User: A phenylalanine in the last helix of an ArnR1-like winged helix-turn-helix domain-containing protein, from the TACK group, lies at the heart of this site. A 93-residue minibinder surrounds it.

The target is: MWWRLLKFKRSYYEIIYDILRFCVKPRRISGIAQHCNLNTVNAKKYLEELTRKGLIKKIDDSYITSEKGFEYLKAFEEFYRLLFA

The starting binder is: NIIAKRLWEALVAILFLFPKDGDDLDPKEIKKRQKEIKKRMKESGTSKKAIKALKKLRKAVKNGDEEKAMEAFMEAKDMILKAIEEIEEEEEQ

Modelled complex:
């Protein structure tokens, strides 16, 4: 969210952060695509990669951030906090 | 510089959590692997170079210079990923 205030284009890792942060509660692909400003094809591609890497879990038609995904969120938040410290 | 060193440690954590497929590592093993990567980079002297790149990143961000920020980020990222790949290659032997 706050990288948009810097007007920088989102990096790959910032897109991953957006997805994982939104999915701390179970979300469906359409909501993920809308919230993260992704088309459905790209959102599916990211979600398949994140599932394969164990950062997100697919349960039925919903996605929820895994324990490994929460470690990513913590590390990313610390990185960005320090970047502006 | 303490802030740049902490940036390096956080980036190691980000990049380690991402490269491997599957969820075969628990949180304790993740922390152990992160320590191994940092130790390898300290011993090879590449940690100092990565920290210097992250100092450049902070400066570029403060100046609003997206091109320099991306360049500095990629420099640090490439060094960390190389260390991760080297450790993984040694484990496959």
């Amino acid at each position: 969210m706050w990288w948009r205030l810097l007007k920088f284009k989102r990096s790959y890792y910032e897109i991953i952060y957006d997805i994982l942060r939104f999915c701390v509660k179970p979300r469906r692909i359409s909501g993920i695509a809308q919230h993260c400003n992704l088309n459905t094809v790209n959102a599916k591609k990211y979600l398949e990669e994140l599932t394969r890497k164990g950062l997100i879990k697919k349960i039925d038609d919903s996605y929820i951030t895994s324990e490994k995904g929460f470690e990513y969120l913590k590390a990313f938040e610390e990185f960005y906090r320090l970047l502006f410290a | 510089n303490i802030i740049a060193k902490r940036l390096w440690e956080a980036l190691v954590a980000i990049l380690f959590l991402f490269p491997k497929d599957g969820d075969d590592l628990d949180p304790k093993e993740i922390k152990k692997r992160q320590k191994e990567i940092k130790k390898r980079m300290k011993e090879s002297g590449t940690s100092k170079k990565a920290i210097k790149a992250l100092k450049k990143l902070r400066k570029a961000v403060k100046n609003g210079d997206e091109e320099k920020a991306m360049e500095a980020f990629m420099e640090a990222k490439d060094m960390i990923l190389k260390a991760i790949e080297e450790i993984e290659e040694e484990e496959e032997q």

How do they meet?

Advisor: That residue is target Phe79. The binder's first helix covers it with Leu7, Ala10, Leu11 and Ile14, and the loop that follows reaches target Arg52 and Lys53. None of these binders has been made or assayed, so all structures and binding effects are predictions.

User: Each mutant changes the binder, building on the best design so far. What happens with p.Ala13Val, p.Leu17Asp and p.Glu66Arg?

Advisor: Predicted binding is sharply reduced, and no reliable complex emerges. In helix 1, Ala13 only grazes target Ala75, while Leu17 rests against target Lys68, Glu71 and Tyr72. Glu66, in helix 4, hydrogen-bonds to the backbone of target Lys9. Putting a charge at position 17 or reversing one at 66 could each be costly.

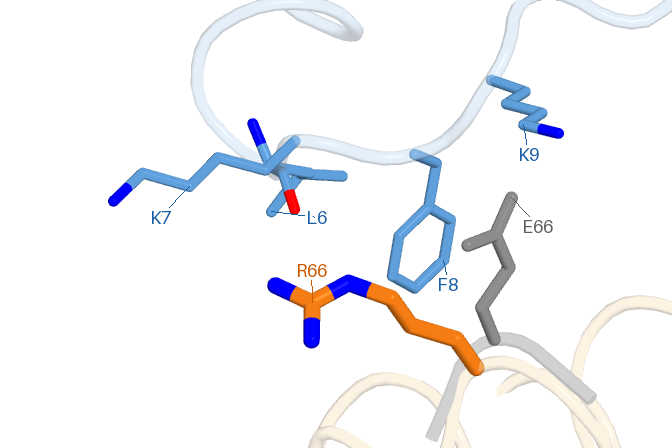
Binder p.Glu66Arg is overlaid on the earlier pose near target Phe8 and Lys9, with the old side chain gray, the new orange and target residues blue. Only one of the repeated predictions is pictured each time, with dashes for its possible hydrogen bonds; the text follows the consensus of the predictions, so the two can differ.

User: And p.Gly22Ser with p.Met74Asn?

Advisor: Predicted binding is improved, making this the best design so far. Loop residue Ser22 keeps glycine's backbone hydrogen bond with target Arg52 and adds a bond to that backbone, plausibly steadying the loop. Position 74, in helix 4, has no lasting target contact, though its contribution cannot be separated.

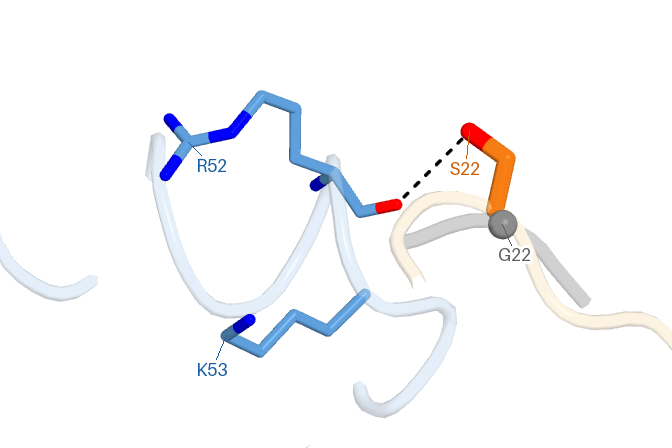
Binder p.Gly22Ser is shown with target Arg52 and Lys53.

User: What about p.Leu11His and p.Glu66Val?

Advisor: Predicted binding is greatly reduced, with no dependable pose. Polar histidine probably suits target Phe79 less than leucine does, and valine's side chain cannot replace Glu66's hydrogen bond.

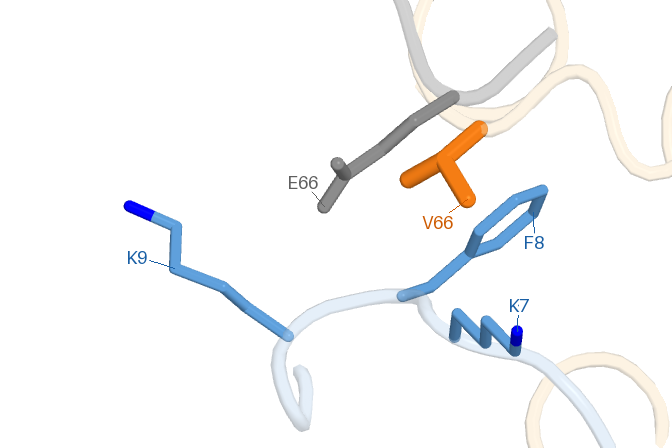
Binder p.Glu66Val is overlaid on the earlier pose beside target Lys7, Phe8 and Lys9.

User: How do p.Leu7Met and p.Lys77Glu fare?

Advisor: They leave predicted binding essentially unchanged and are not kept. Flexible, nonpolar Met7 covers target Phe79, Leu82 and Leu83 as leucine does. In helix 4, Glu77 hydrogen-bonds to target Tyr13, which lysine merely leans on.

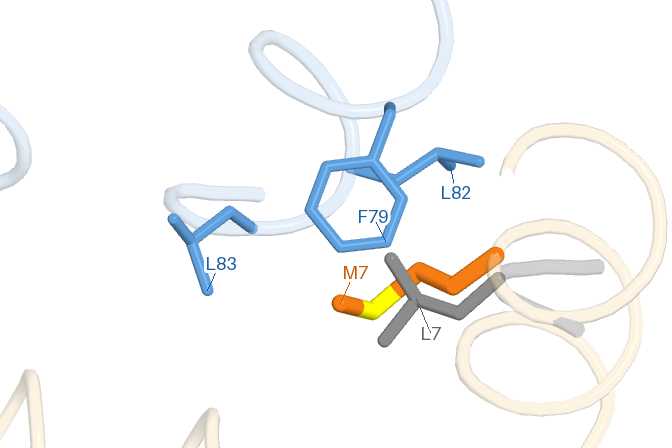
Binder p.Leu7Met is shown with target Phe79, Leu82 and Leu83.

User: Suppose p.Leu7Met comes with p.Pro27Ala and p.Ile30Arg.

Advisor: Predicted binding is improved, and all three are carried forward. Met7 keeps the same partners. In helix 2, Ala27 largely gives up proline's contact with target Glu67, while Arg30 turns isoleucine's packing against target Glu71 into a salt bridge and lies along target Lys68. Binder Asp23 also pairs with that lysine. Better charge matching is a plausible, unisolated cause.

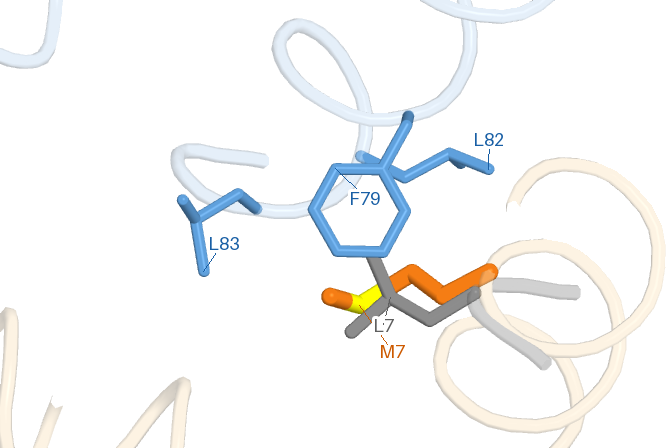
Binder p.Leu7Met appears beside target Phe79, Leu82 and Leu83.

User: What of p.Ala10Pro, p.Phe18Leu and p.Asp23Ile?

Advisor: Predicted binding is about unchanged, so none is adopted. Pro10 adds contact with target Ala75 and Glu78, though proline can strain a helix. At the end of helix 1, Leu18 trades target Ile16 and Leu55 for Tyr13 and Tyr72. Ile23, in the loop, loses the salt bridge to target Lys68. Gains and losses may cancel.

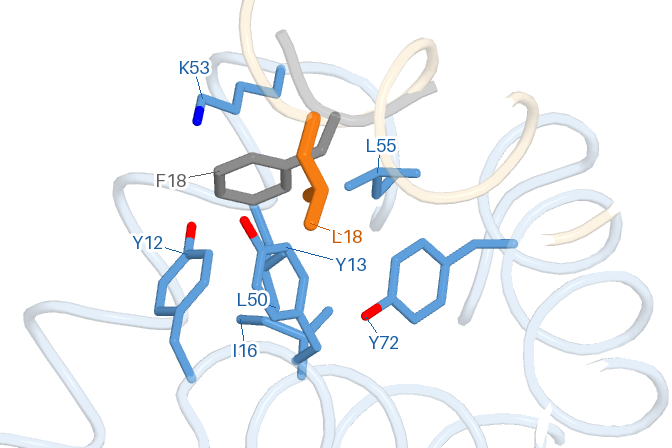
Binder p.Phe18Leu is shown among target Tyr12, Tyr13, Ile16, Lys53, Leu55 and Tyr72.

User: And p.Asp23Ile with p.Lys55Arg and p.Lys82Glu?

Advisor: Again, predicted binding is effectively unchanged, and the mutant is set aside. Binder positions 55 and 82, in helices 3 and 4, make no steady target contact. Ile23 loses the bridge to target Lys68, which therefore looks dispensable.

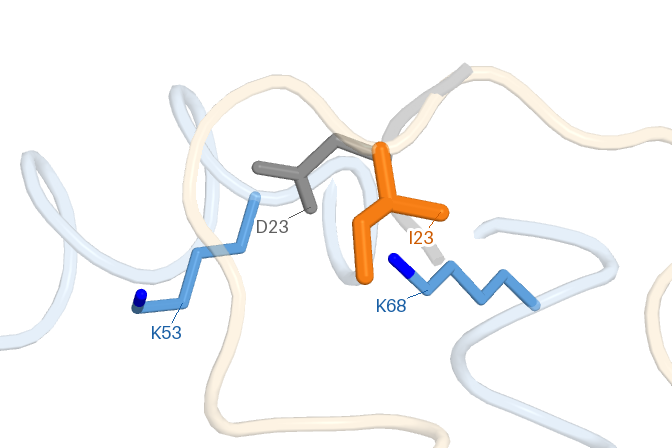
Binder p.Asp23Ile is shown near target Lys53 and Lys68.

User: What do p.Arg30Lys and p.Ala69Met do?

Advisor: Predicted binding is reduced, so both are dropped. Lys30 still pairs with target Glu71 but no longer lies along target Lys68, perhaps because it is shorter. Position 69, in helix 4, only skims the target with either side chain.

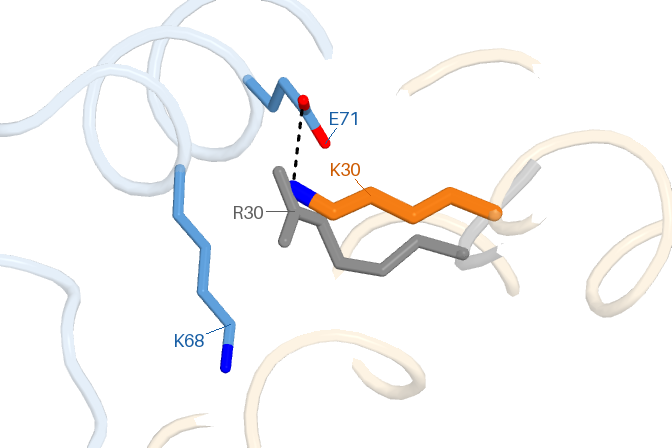
Binder p.Arg30Lys is shown with target Lys68 and Glu71.

User: How about p.Met7Phe, p.Leu11Phe and p.Lys77Arg?

Advisor: This mutant has sharply reduced predicted binding. All three positions keep their partners, but binder Ile3 loses target Leu82 and binder Leu57 loses target Phe79. The new rigid rings may crowd that patch and displace their neighbors.

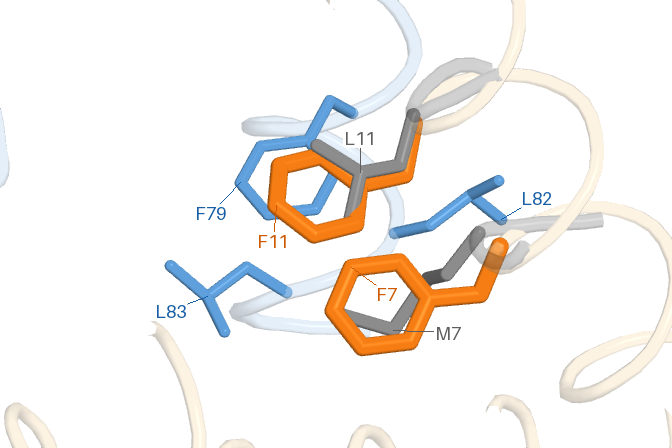
Binder p.Met7Phe and p.Leu11Phe are shown with target Phe79, Leu82 and Leu83.

User: Then p.Leu15Thr, p.Arg30Lys and p.Arg58Glu?

Advisor: Predicted binding is heavily reduced, without a trustworthy pose. Threonine offers less nonpolar surface than Leu15, which meets target Tyr13 from helix 1, and Lys30 shortens the side chain facing target Glu71. Arg58, in helix 3, hydrogen-bonds to the backbone of target Leu82 and Ala85. Glutamate cannot donate those bonds, and a helix's C-terminal end tends to disfavor negative charge.

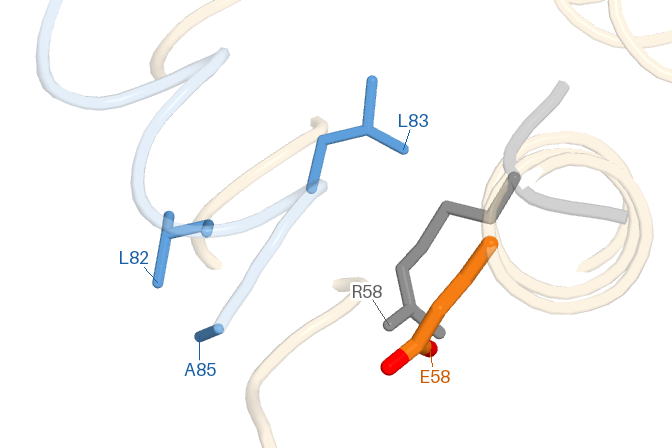
Binder p.Arg58Glu is shown near target Leu82, Leu83 and Ala85.

User: What about p.Phe18Leu, p.Met70Gly and p.Lys77Glu?

Advisor: Predicted binding is improved, and this becomes the best design so far. Leu18 keeps target Tyr12 and Ile16, gives up Leu55, reaches Tyr13 and Tyr72, and forms a backbone hydrogen bond to Lys53. Glu77 bonds to target Tyr13, while position 70, in helix 4, has no steady target contact. Both Leu18 and Glu77 appear in earlier neutral mutants, so the gain may need the combination or Gly70.

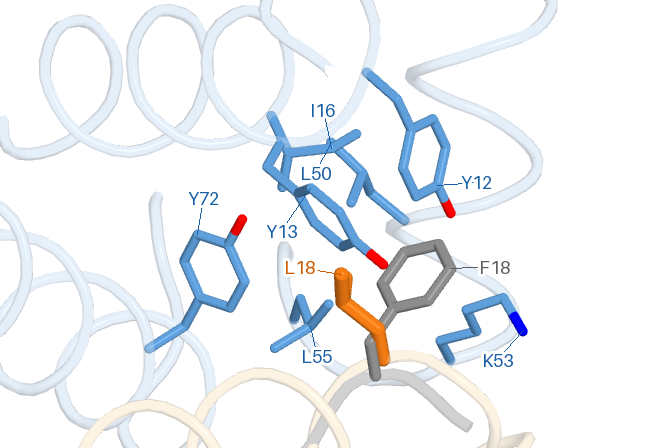
Binder p.Phe18Leu sits among target Tyr12, Tyr13, Ile16, Lys53, Leu55 and Tyr72.

User: And p.Leu18Tyr, p.Arg30Ile and p.Glu66Pro?

Advisor: Predicted binding is greatly reduced. Tyr18 hydrogen-bonds to target Tyr12 and Glu49 but leaves Tyr13 and Tyr72, and binder Ser22 loses its backbone bond with target Arg52. Ile30 cannot form the salt bridge. Pro66 keeps target Leu5 but loses Arg4, both of which Glu66 now touches. The new hydrogen bonds apparently cannot offset these losses.

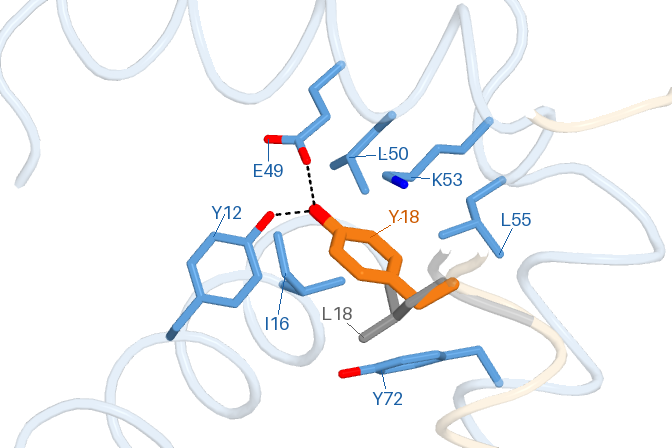
Binder p.Leu18Tyr is shown with target Tyr12, Ile16, Glu49, Lys53, Leu55 and Tyr72.

User: How do p.Met7Tyr, p.Val61Met and p.Phe73Trp fare?

Advisor: They leave predicted binding much reduced. Tyr7 bonds to the backbone of target Leu82 and Leu83 but abandons Phe79. Met61, in helix 3, keeps target Leu83 and Phe84 while swapping Leu5 for Leu6. Trp73, in helix 4, retains target Tyr13 and Phe79. All three are larger, suggesting overcrowding.

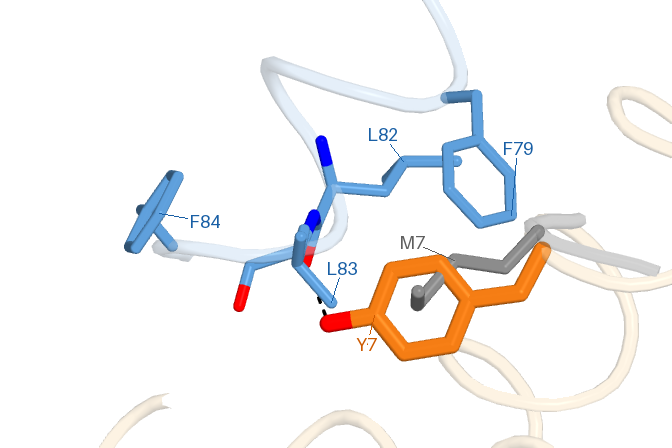
Binder p.Met7Tyr is shown with target Phe79, Leu82, Leu83 and Phe84.

User: What happens with p.Leu11Tyr, p.Leu15Phe and p.Lys20Met?

Advisor: Predicted binding is sharply reduced. Tyr11 still meets target Phe79, Phe15 still meets target Tyr13, and loop position 20 stays marginal. The contacts do not explain the drop, though the rings may fit poorly.

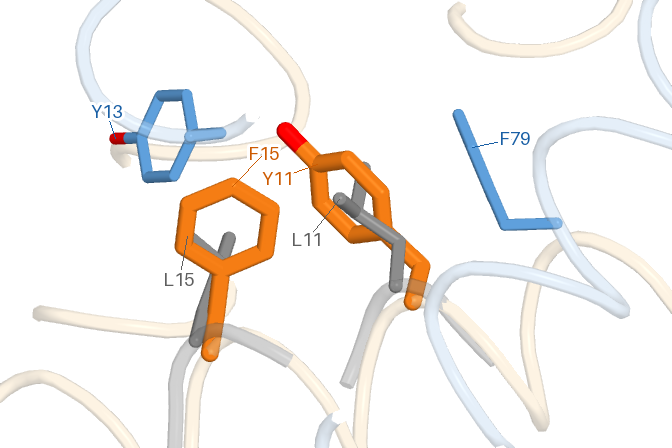
Binder p.Leu11Tyr and p.Leu15Phe are shown with target Tyr13 and Phe79.

User: And p.Leu11Arg with p.Ser22Ala?

Advisor: A large reduction in predicted binding follows. Arg11 brings a charge against nonpolar target Phe79, and Ala22 loses the backbone bond with target Arg52. Binder Phe73 and Glu77 also let go of target Tyr13, suggesting a wider disturbance.

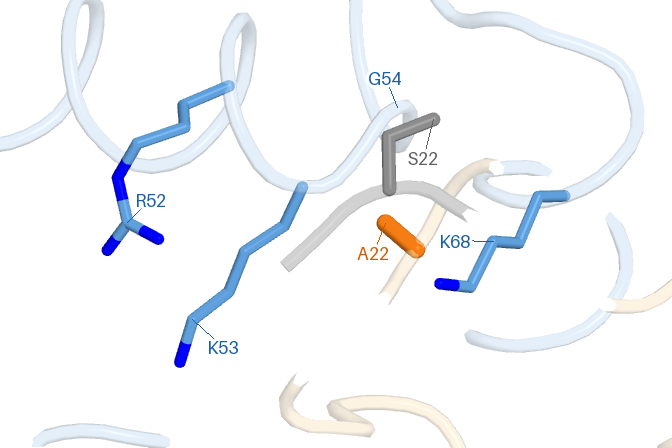
Binder p.Ser22Ala is shown near target Arg52, Lys53, Gly54 and Lys68.

User: What of p.Arg30Lys and p.Lys62Glu?

Advisor: Predicted binding is reduced. Lys30 again keeps the bridge to target Glu71 and loses target Lys68. Glu62, in helix 3, gives up only a faint contact with target Ala85. The repeated pattern suggests that arginine supplies more than charge, although lysine never appears alone.

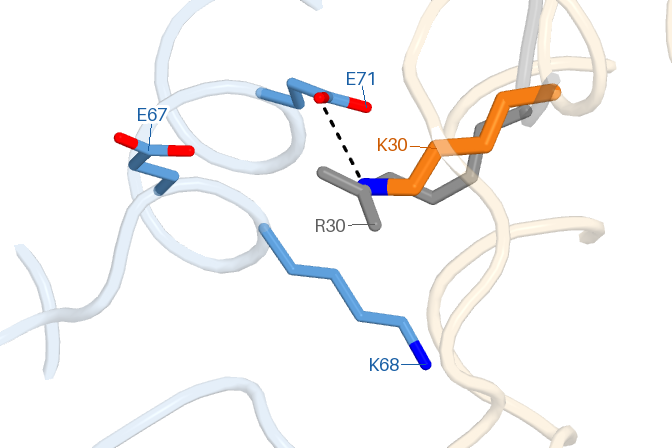
Binder p.Arg30Lys is shown with target Glu67, Lys68 and Glu71.

User: How about p.Ser22Met, p.Arg30Gln and p.Glu77Trp?

Advisor: Predicted binding is strongly reduced. Met22 loses the bond with target Arg52, neutral Gln30 touches target Lys68 without bridging to Glu71, and Trp77 rests on target Tyr13 without a hydrogen bond. These polar losses probably add up.

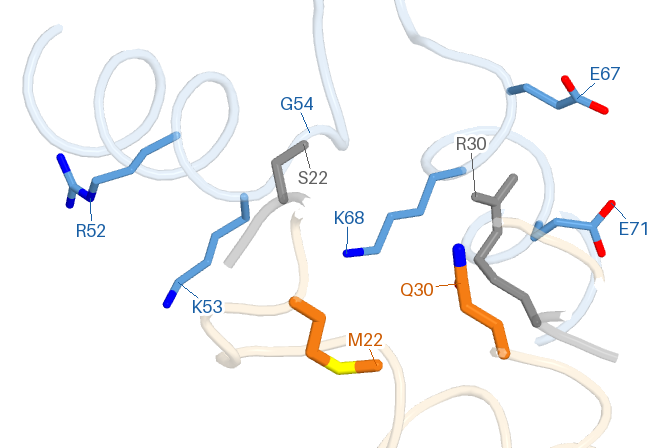
Binder p.Arg30Gln and p.Ser22Met are shown with target Arg52, Lys53, Lys68 and Glu71.

User: Which design is best overall?

Advisor: It carries p.Leu7Met, p.Phe18Leu, p.Gly22Ser, p.Pro27Ala, p.Ile30Arg, p.Met70Gly, p.Met74Asn and p.Lys77Glu. Predicted binding is greatly improved over the start, with a confidently modelled interface.

Its sequence is: NIIAKRMWEALVAILFLLPKDSDDLDAKERKKRQKEIKKRMKESGTSKKAIKALKKLRKAVKNGDEEKAGEAFNEAEDMILKAIEEIEEEEEQ

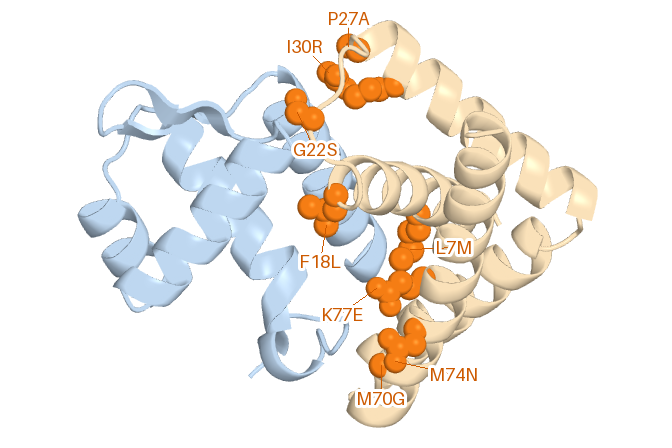
The final complex shows the target in pale blue, the binder in pale orange and side chains differing from the start as orange spheres.

User: So what does this target want?

Advisor: The predictions favor nonpolar side chains of moderate size around target Phe79, Leu82 and Leu83: methionine or leucine at binder position 7 and leucine at 11, supported by Ile14, Leu57, Val61 and Phe73. Binder Leu15, Leu17 and Leu18 cover the target's tyrosines.

At the rim, they favor binder Ser22 by target Arg52, Arg30 between target Lys68 and Glu71, and Arg58 at the target's C-terminus. Binder Glu66 is worth retaining, and Glu77 suits target Tyr13.

They disfavor aromatic rings at binder positions 7, 11 and 15, charge at 11 or 17, and replacing Arg30. Since the mutations come in groups, these preferences remain inferences.